# Antibody loops against a polymer-forming cytoskeletal protein

The target was a polymer-forming cytoskeletal protein from a Phycisphaerae bacterium, possibly a single domain of it.

Target sequence: MKEVRDNINGDQVISEPYELWGKITGDVRVIEGAKFYMRGAIYGDLLVEFGGRVHIYGHVSGNLHVFRGAKVINSGVISGNATNDGGRLYIDRDGQVLGKVKTDKKGETTFEPKDEIPDEYK

The site spanned target strand residues N7, N9, K23, T25, A41 and Y43, together with loops that included R5, D6, W21, R39, G40, Y57, H59 and V77. The binder was an antibody Fv, numbered sequentially along each chain.

Starting heavy-chain and light-chain sequences: VH: EVKLQESGAELVKPGASVKLSCKASGYTFTSYHMDWVKQRPGQGLEWIGNINPSSGNTNYNEKFKNKATLTVDTSSSTAYMQLSSLTSDDSAVYYCARLGESEENRPTFIYAFWGQGTSVTVSS VL: DIVMTQSQKFMSTSVGDRVSITCKASQNVFQFLSWYQQKPGKSPKPLIYWVSYRHTGVPDRFTGSRSGTDFTLTISNVQSEDLADYFCEQQGSFLPTFGAGTKLELK

Modelled complex:
């Protein structure tokens, strides 16, 4: 797994297993083949596309967009809105969305205790 | 225990350069950025920049990018900051600092470890 | 750059009092707001991270809170060892920035 502790300027595309401890200033797209552990900070939007999987522990200053075929667990802070357009979004007890949470296109959004995360989100 | 030991006080002439050091111990040096902070007498703190010891990559506050140069020597676990073209405005205490340990699987983004500070005095 | 404003440079207090030190951010910094204590001739010491979480070893009398972009460090039951300079700091953006500090003095 790629562990990134650097501070990165510019938009990023994540297509592989990836663990961010550092900071990205820009928008981040997570695509098929990625399992992204977001611990640090994204100063921008986070877009999780088909086949992307993300566990958010840290901070996204912009919006979270979850698309069809994506799976996201939020245990951290999303400062903008979270929009689920057909994907799966799980916001655990520690997870916060400071903006609005909106689910469209048969997306599945769950707000639940941390004790048991459904296997399909893993 | 994490310890950051800075070099001793500097008295320098205007226009000269000085190179400050920060020797780290008690943790894996290459696993954390080293940050540098300026404090002028009676004033607040200004972030100068940081360096990733494993890659050598640097980030600078725009105000300091033509003033400060950050380097590391990983074999000695030592970070360096060179200040160039010194003026009286550069008279300050300079700290090296490191972020604290993560909590709940994420960075706290608080500077938990600080050097003792290096006083730089630029006298004309 | 995000400007962190501590409008009071000095505050006078007595042992046993409750004092509140304020810090205002020019932009949203979210939860990435820290407080530091600095005594004369010493390096800054971490107090509070994520607005309200005490760093290891910090006494319970130190509490942090937020209302929008206004942040408050409250010291209950002030002790003589609490006489120091107090700074806020934000990392809600790439460039960390600090408040100018508030010096807490005994009357």
């Amino acid at each position: 797994m790629k562990e990134v502790r650097d501070n990165i300027n510019g938009d990023q595309v994540i297509s592989e297993p990836y663990e961010l401890w550092g900071k990205i200033t820009g928008d981040v797209r997570v695509i098929e083949g990625a399992k992204f552990y977001m611990r640090g900070a994204i100063y921008g939007d986070l877009l999780v596309e088909f086949g992307g999987r993300v566990h958010i522990y840290g901070h996204v200053s912009g919006n979270l967009h979850v698309f069809r075929g994506a799976k996201v667990i939020n245990s951290g802070v999303i400062s903008g809105n979270a929009t689920n357009d057909g994907g799966r979004l799980y916001i655990d007890r520690d997870g916060q969305v400071l903006g609005k949470v909106k689910t469209d296109k048969k997306g599945e959004t769950t707000f639940e205790p941390k004790d048991e995360i459904p296997d399909e989100y893993k | 225990e994490v310890k950051l030991q800075e070099s001793g006080a500097e008295l320098v002439k205007p226009g000269a350069s000085v190179k400050l050091s920060c020797k780290a111990s008690g943790y894996t040096f290459t696993s954390y950025h080293m940050d540098w902070v300026k404090q002028r007498p009676g004033q607040g703190l200004e972030w100068i920049g940081n360096i990733n010891p494993s890659s050598g990559n640097t980030n600078y506050n725009e105000k300091f990018k033509n003033k400060a140069t950050l380097t590391v020597d990983t074999s000695s676990s030592t970070a360096y900051m060179q200040l160039s073209s010194l003026t009286s405005d550069d008279s300050a205490v300079y700290y090296c600092a490191r972020l604290g340990e993560s909590e709940e699987n994420r960075p706290t983004f608080i500077y938990a470890f600080w050097g003792q500070g290096t006083s730089v005095t630029v006298s004309s | 750059d995000i400007v962190m404003t501590q409008s009071q440079k000095f505050m006078s207090t007595s042992v046993g009092d409750r004092v509140s030190i304020t810090c205002k951010a020019s932009q949203n910094v979210f939860q990435f707001l820290s407080w530091y204590q600095q005594k004369p001739g010493k390096s800054p010491k971490p107090l509070i991270y994520w607005v309200s979480y005490r760093h290891t070893g910090v006494p319970d009398r130190f509490t942090g809170s937020r209302s929008g972009t206004d942040f408050t460090l409250t010291i209950s039951n002030v002790q003589s060892e609490d006489l120091a300079d107090y700074f806020c700091e934000q990392q809600g953006s790439f460039l960390p920035t600090f408040g100018a500090g508030t010096k807490l003095e005994l009357k």

All structures and outcomes here were computational predictions, and none was tested experimentally. Each design was compared with the baseline, the best design up to that point. The first baseline was the starting antibody, which the prediction could not place reliably on the target.

## CDR-H3 and its neighbouring loops

Heavy-chain S102R, in CDR-H3, ranked worse than the baseline. A small hydroxyl gave way to a long, positive side chain, but neither version had a dependable pose, so no contact could explain the drop.

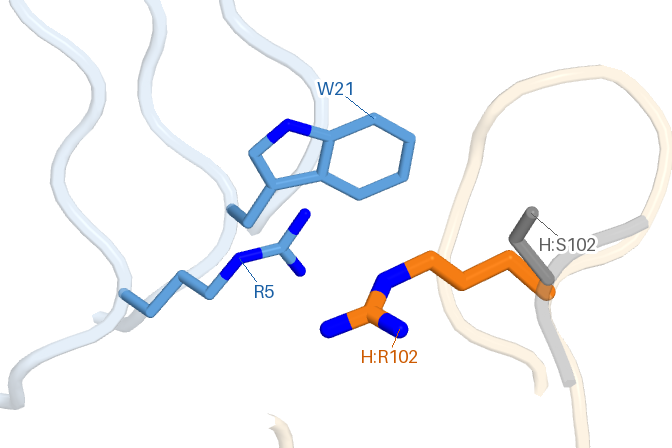
Heavy-chain S102R with target R5 and W21; in all close-ups the old side chain is gray, the new one orange and the target's residues blue. Dashes in these pictures mark polar contacts in a single prediction; only those that persist from model to model count as bonds in the text.

With heavy-chain S102D + light-chain G92R, predicted binding was reduced. The design put a negative charge in CDR-H3 and replaced a flexible CDR-L3 glycine with arginine. Its placement stayed uncertain, and neither mutation could be blamed alone.

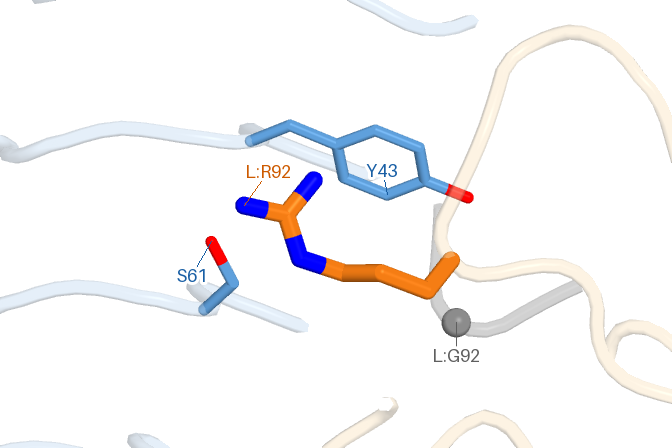
Light-chain G92R with target Y43 and S61.

Heavy-chain S55H + light-chain G92N also ranked worse. These milder polar changes, a ring in CDR-H2 and an amide in CDR-L3, left the antibody without a clear position on the target.

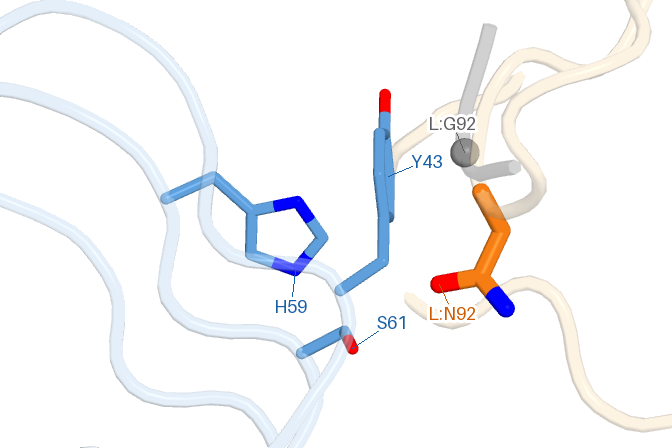
Light-chain G92N with target Y43, H59 and S61.

Light-chain Q31N reduced predicted binding. It kept the amide in CDR-L1 and shortened its reach by one carbon, but there were no trustworthy contacts to interpret.

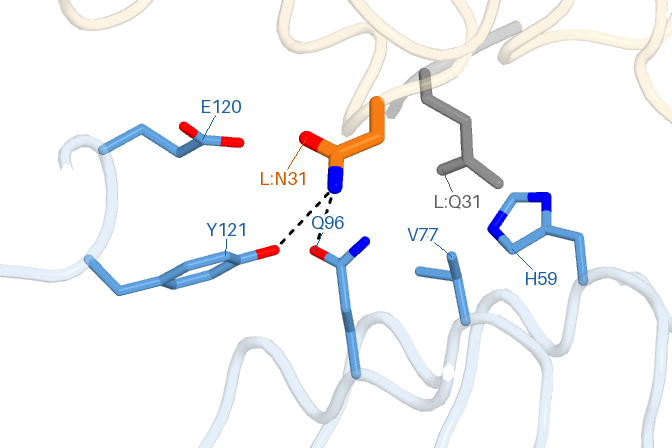
Light-chain Q31N with target H59, V77 and Q96.

The design carrying heavy-chain R106W + light-chain S93E ranked worse. It traded a positive CDR-H3 side chain for an aromatic one and made CDR-L3 more acidic. The pose was still unresolved, and the starting antibody remained the baseline.

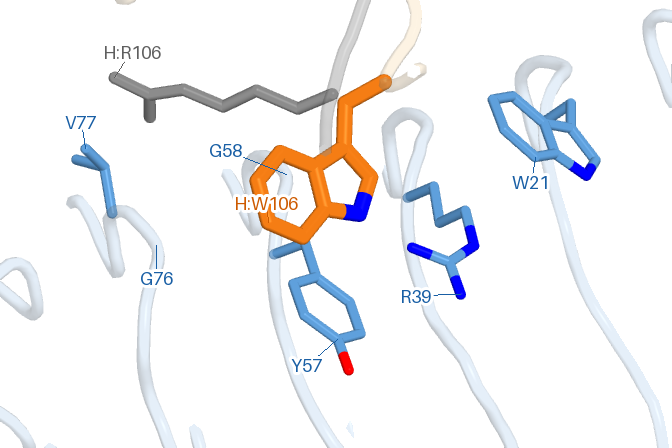
Heavy-chain R106W with target W21, R39, Y57 and G58.

## The heavy-chain face

Heavy-chain H33V + F109W greatly improved predicted binding. A well-defined pose appeared, with heavy-chain V33 in CDR-H1 resting against target R5 and heavy-chain W109 in CDR-H3 lying on target K23 and G40. Glycine leaves backbone exposed and lysine has a long hydrocarbon stem, so this patch plausibly suited a flat ring. This comparison could not divide the credit, and both mutations entered the baseline.

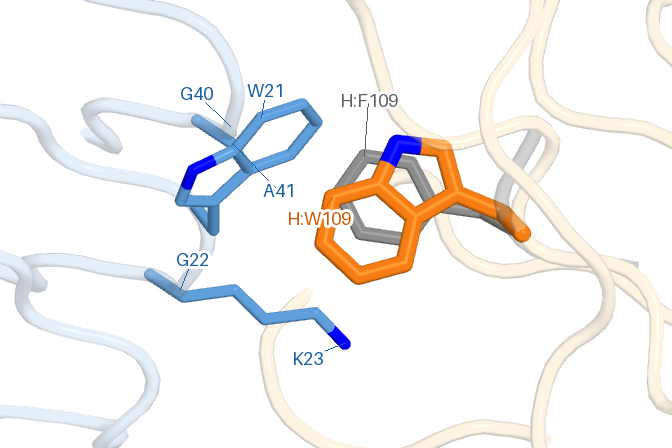
Heavy-chain F109W with target W21, G22, K23, G40 and A41.

Heavy-chain S55F + R106E ranked far worse. In the baseline, heavy-chain S55 hydrogen-bonded to target D6, while heavy-chain R106 bonded to the backbone of target Y57 and packed against Y57 and G58. Neither phenylalanine nor glutamate has a side chain that normally donates a hydrogen bond, which may explain why the pose was lost.

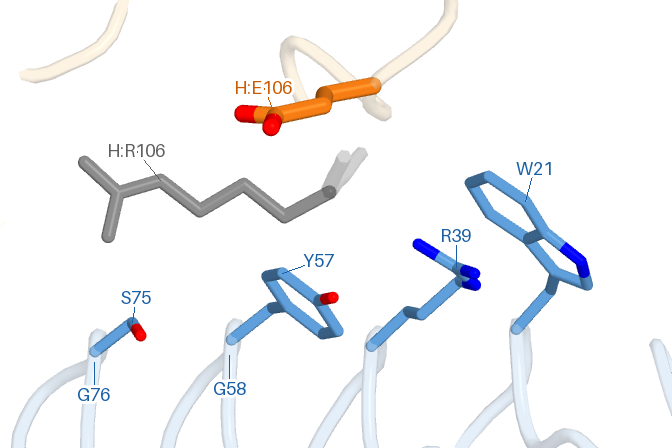
Heavy-chain R106E, laid onto the baseline's pose, with target W21, R39, Y57 and G58.

Predicted binding was sharply reduced by heavy-chain N105D + W109L. Heavy-chain N105 had hydrogen-bonded to target R39 through both backbone and side chain, and had leaned on target Y57. Aspartate can pair with arginine, but here it came with the removal of the ring over target K23 and G40. No reliable pose survived, and either change could have been responsible.

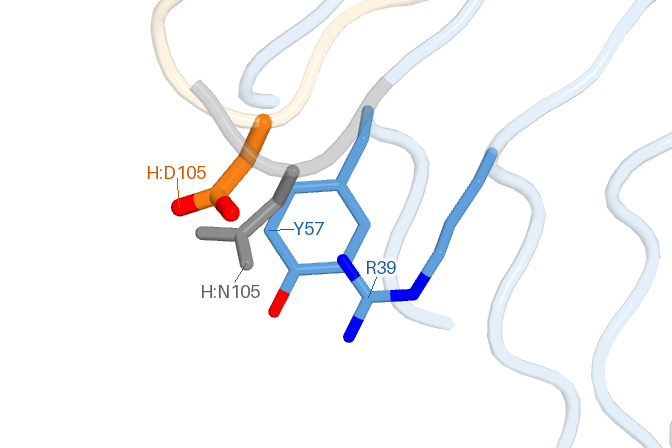
Heavy-chain N105D with target R39 and Y57.

## CDR-H2 and the light-chain loops

Heavy-chain N57D + light-chain F32Y ranked worse. Heavy-chain N57 had packed against target D6 and hydrogen-bonded to it, whereas aspartate brought a negative charge close to that acidic residue. Light-chain Y32 sat on target H59 just as phenylalanine had. Repulsion was therefore the likelier cause, although it was not tested separately.

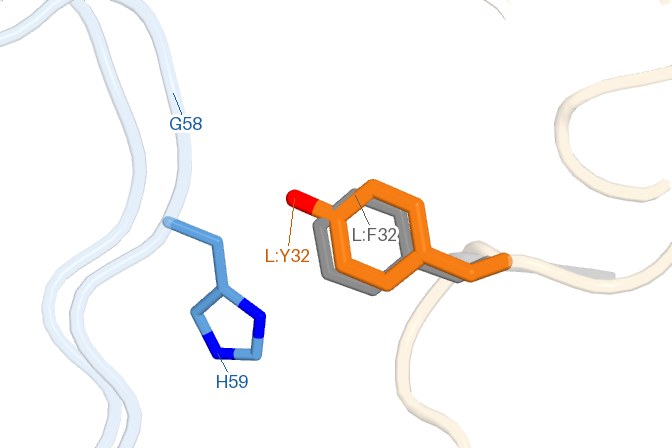
Light-chain F32Y with target G58 and H59.

Light-chain F30R, on its own, ranked far worse. The CDR-L1 phenylalanine had covered target H59, S61 and S79, but arginine only grazed S79. A broad, rigid ring apparently fitted this surface better than a flexible, charged chain, even though the target residues were polar.

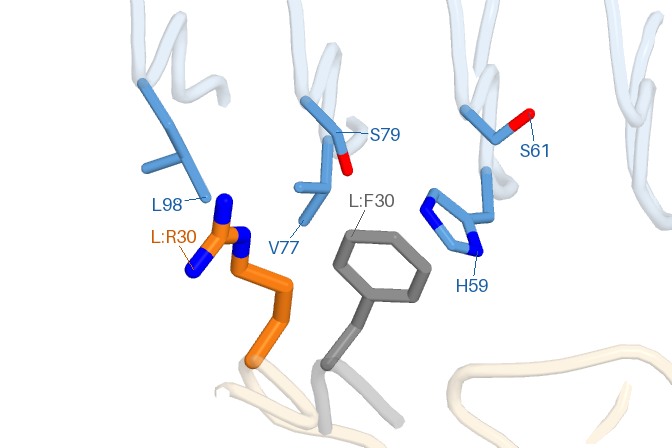
Light-chain F30R with target H59, S61 and S79.

For heavy-chain N57L + light-chain G92H, predicted binding was greatly reduced. Leucine could not supply the hydrogen bond from heavy-chain N57 to target D6, and histidine added bulk where light-chain G92 had just brushed target Y43. The antibody no longer held a definite pose, so the two effects could not be separated.

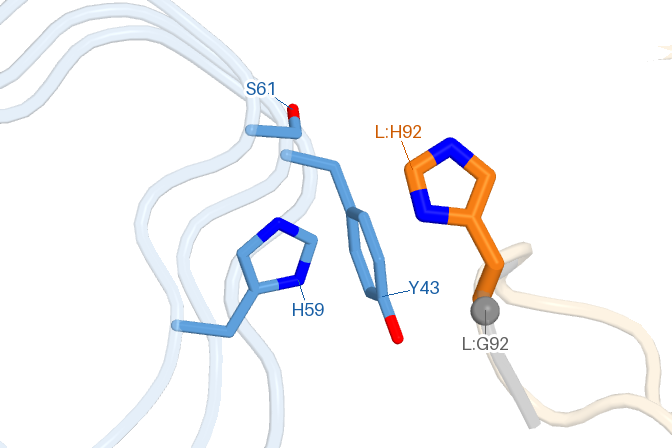
Light-chain G92H with target Y43, H59 and S61.

Light-chain Q31P + F94H ranked far better. Light-chain Q31 had scarcely reached target V77, whereas proline packed against it, a natural pairing of small nonpolar groups. Light-chain F94 had skimmed target N7, N9, K23, T25 and Y43, while the smaller, more polar histidine settled onto T25 and Y43. Firm local packing may have been worth more than scattered light touches.

Elsewhere, heavy-chain N59 gained a hydrogen bond to target N9, heavy-chain S31 lost its backbone bond to target R5, and light-chain F30 left target H59 and S79. Both mutations were carried forward, with their individual shares unknown.

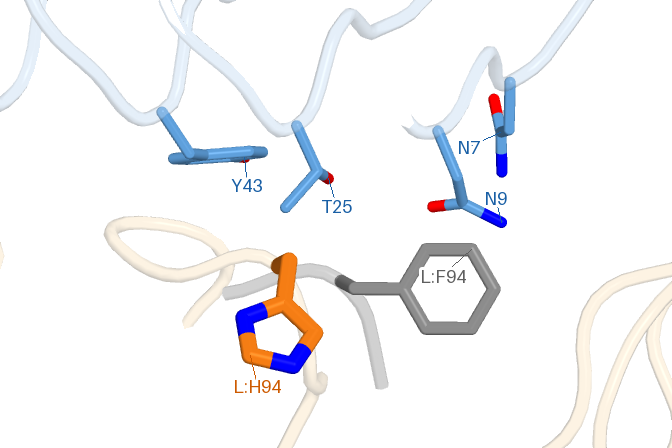
Light-chain F94H with target N7, N9, T25 and Y43.

## CDR-H3 and the contacts around it

Heavy-chain R106I + W109Q greatly reduced predicted binding. Isoleucine still packed on target Y57 but lacked arginine's hydrogen bond to its backbone. Glutamine made only glancing contact where tryptophan had lain on target K23 and G40. Heavy-chain S102 also left target W21, and heavy-chain N105 lost its bonds to target R39, suggesting that the whole loop had loosened.

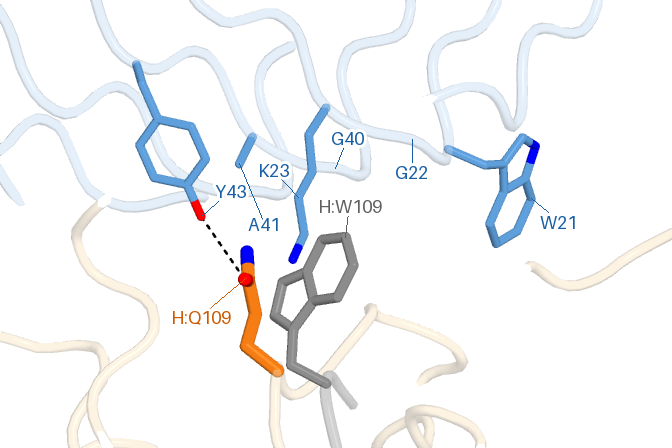
Heavy-chain W109Q with target K23, G40, A41 and Y43.

Light-chain F30M + S93Q ranked far worse. Light-chain F30 had by now been packing on target Q96, and methionine exchanged that for a backbone hydrogen bond to target H59. Light-chain Q93 kept serine's backbone bond to target Y43.

Light-chain N28 gained a bond to target S79 and light-chain P31 reached target H59, but heavy-chain N59 lost target N9 and heavy-chain W109 lost target G40. As with light-chain F30R, removing the ring may have been costly, though here it was not the only change.

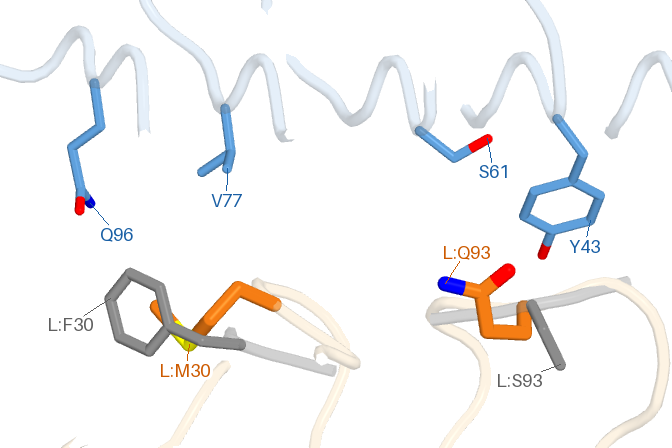
Light-chain F30M + S93Q with target Y43, S61, V77 and Q96.

With heavy-chain N50V + S102D, predicted binding was much reduced. Valine in CDR-H2 packed on target N7, which asparagine had hardly reached, but aspartate lost serine's contact with target W21. Heavy-chain N105 also came away from target R39 and Y57. New contacts elsewhere, including heavy-chain N57 on target D6 and light-chain F32 on target V77, apparently did not compensate for the disturbed CDR-H3.

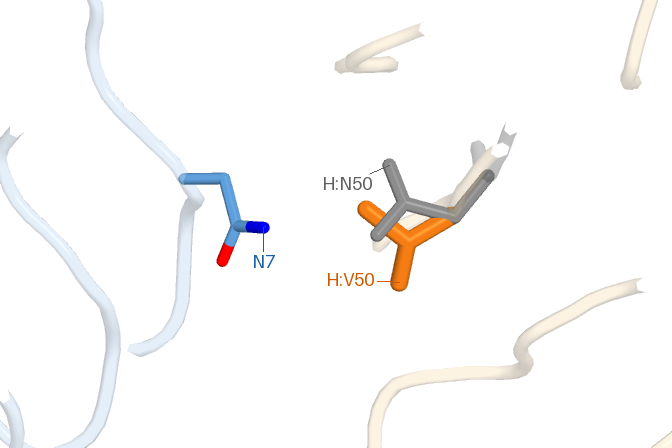
Heavy-chain N50V with target N7.

Heavy-chain W109F, a return to the starting residue, ranked better and became the baseline. Phenylalanine packed on target K23 and G40 as tryptophan had, so the local contacts did not explain the gain. The smaller ring may have let other residues settle: heavy-chain R106 shifted its packing from target Y57 to G58, and light-chain N28 engaged target S79 and L98. In this background the tryptophan was unnecessary, which hinted that heavy-chain H33V had mattered in the earlier pair.

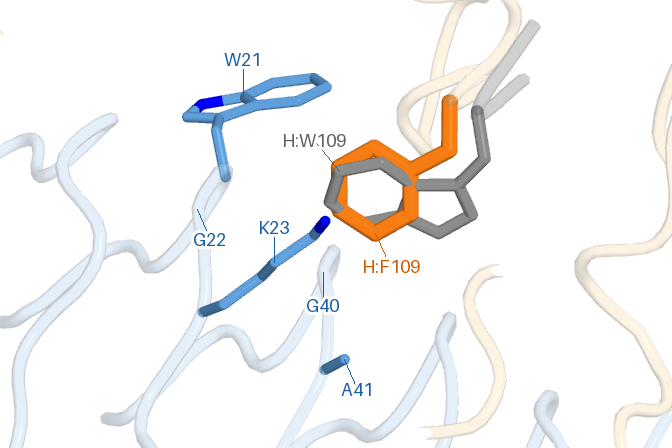
Heavy-chain W109F with target G22, K23, G40 and A41.

Heavy-chain N50T + light-chain H94Y reduced predicted binding. Threonine, like asparagine, was only marginally in contact with target N7. Tyrosine kept the packing on target Y43 and made a backbone hydrogen bond to target K23, but gave up T25. Heavy-chain N59 moved from target N9 to N7, heavy-chain R106 left target G58, and light-chain N28 left target L98. The larger ring may have fitted less well, although this design did not isolate it.

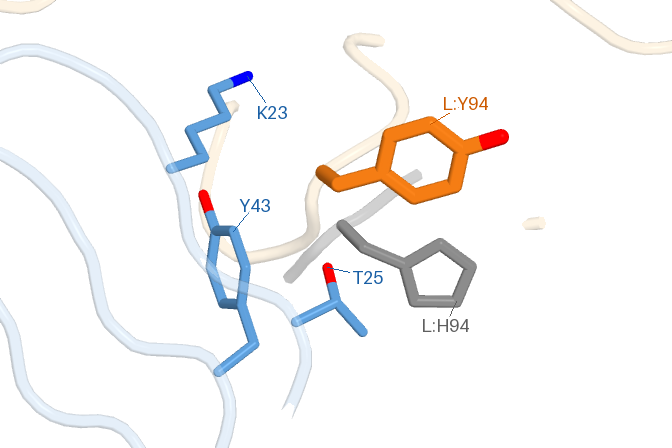
Light-chain H94Y with target K23, T25 and Y43.

## The interface as a whole

The best design carried heavy-chain H33V and light-chain Q31P + F94H. It ranked far better than the starting antibody and had a confidently predicted interface.

Its sequences: VH: EVKLQESGAELVKPGASVKLSCKASGYTFTSYVMDWVKQRPGQGLEWIGNINPSSGNTNYNEKFKNKATLTVDTSSSTAYMQLSSLTSDDSAVYYCARLGESEENRPTFIYAFWGQGTSVTVSS VL: DIVMTQSQKFMSTSVGDRVSITCKASQNVFPFLSWYQQKPGKSPKPLIYWVSYRHTGVPDRFTGSRSGTDFTLTISNVQSEDLADYFCEQQGSHLPTFGAGTKLELK

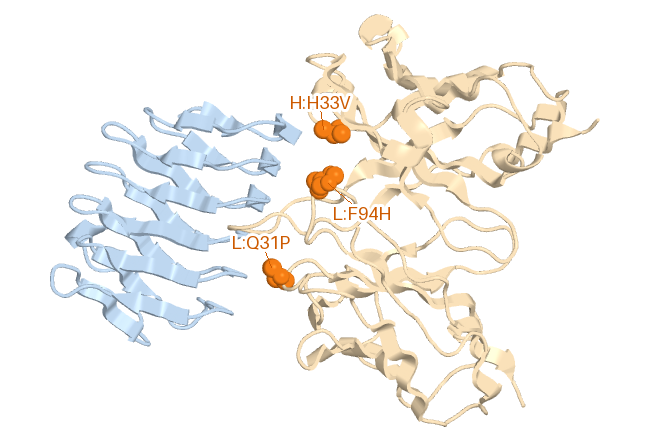
The whole complex, with the target pale blue, the binder pale orange and side chains that differ from the start as orange spheres.

In CDR-H3, the predictions favored an aromatic ring at heavy-chain 109 over target K23 and G40, with phenylalanine ahead of tryptophan. Around it, heavy-chain S102 and P107 packed on target W21, heavy-chain N105 hydrogen-bonded to target R39, and heavy-chain R106 bonded to the backbone of target Y57. In CDR-H2 they favored neutral amides, with heavy-chain N52, N57 and N59 bonding to target D6, N7 and N9 respectively. Valine was retained at heavy-chain 33, though it was not among the best design's main contacts.

On the other side of the interface, they favored rings: light-chain F30, P31 and F32 across target G40, H59, V77 and Q96, and the compact light-chain H94 on target T25 and Y43. Light-chain Q91 and S93 added backbone hydrogen bonds to target Y43, with Q91 also bonding to target K23, and light-chain N28 reached target S79 and L98.

The clearest things to avoid were arginine at light-chain 30 and, in the starting background, arginine at heavy-chain 102 or asparagine at light-chain 31. On the weaker evidence of paired mutations, the predictions also disfavored an acid beside target D6, a nonaromatic residue at heavy-chain 109, replacing light-chain G92, and changes that broke the hydrogen bonds from CDR-H3 to target R39 and Y57.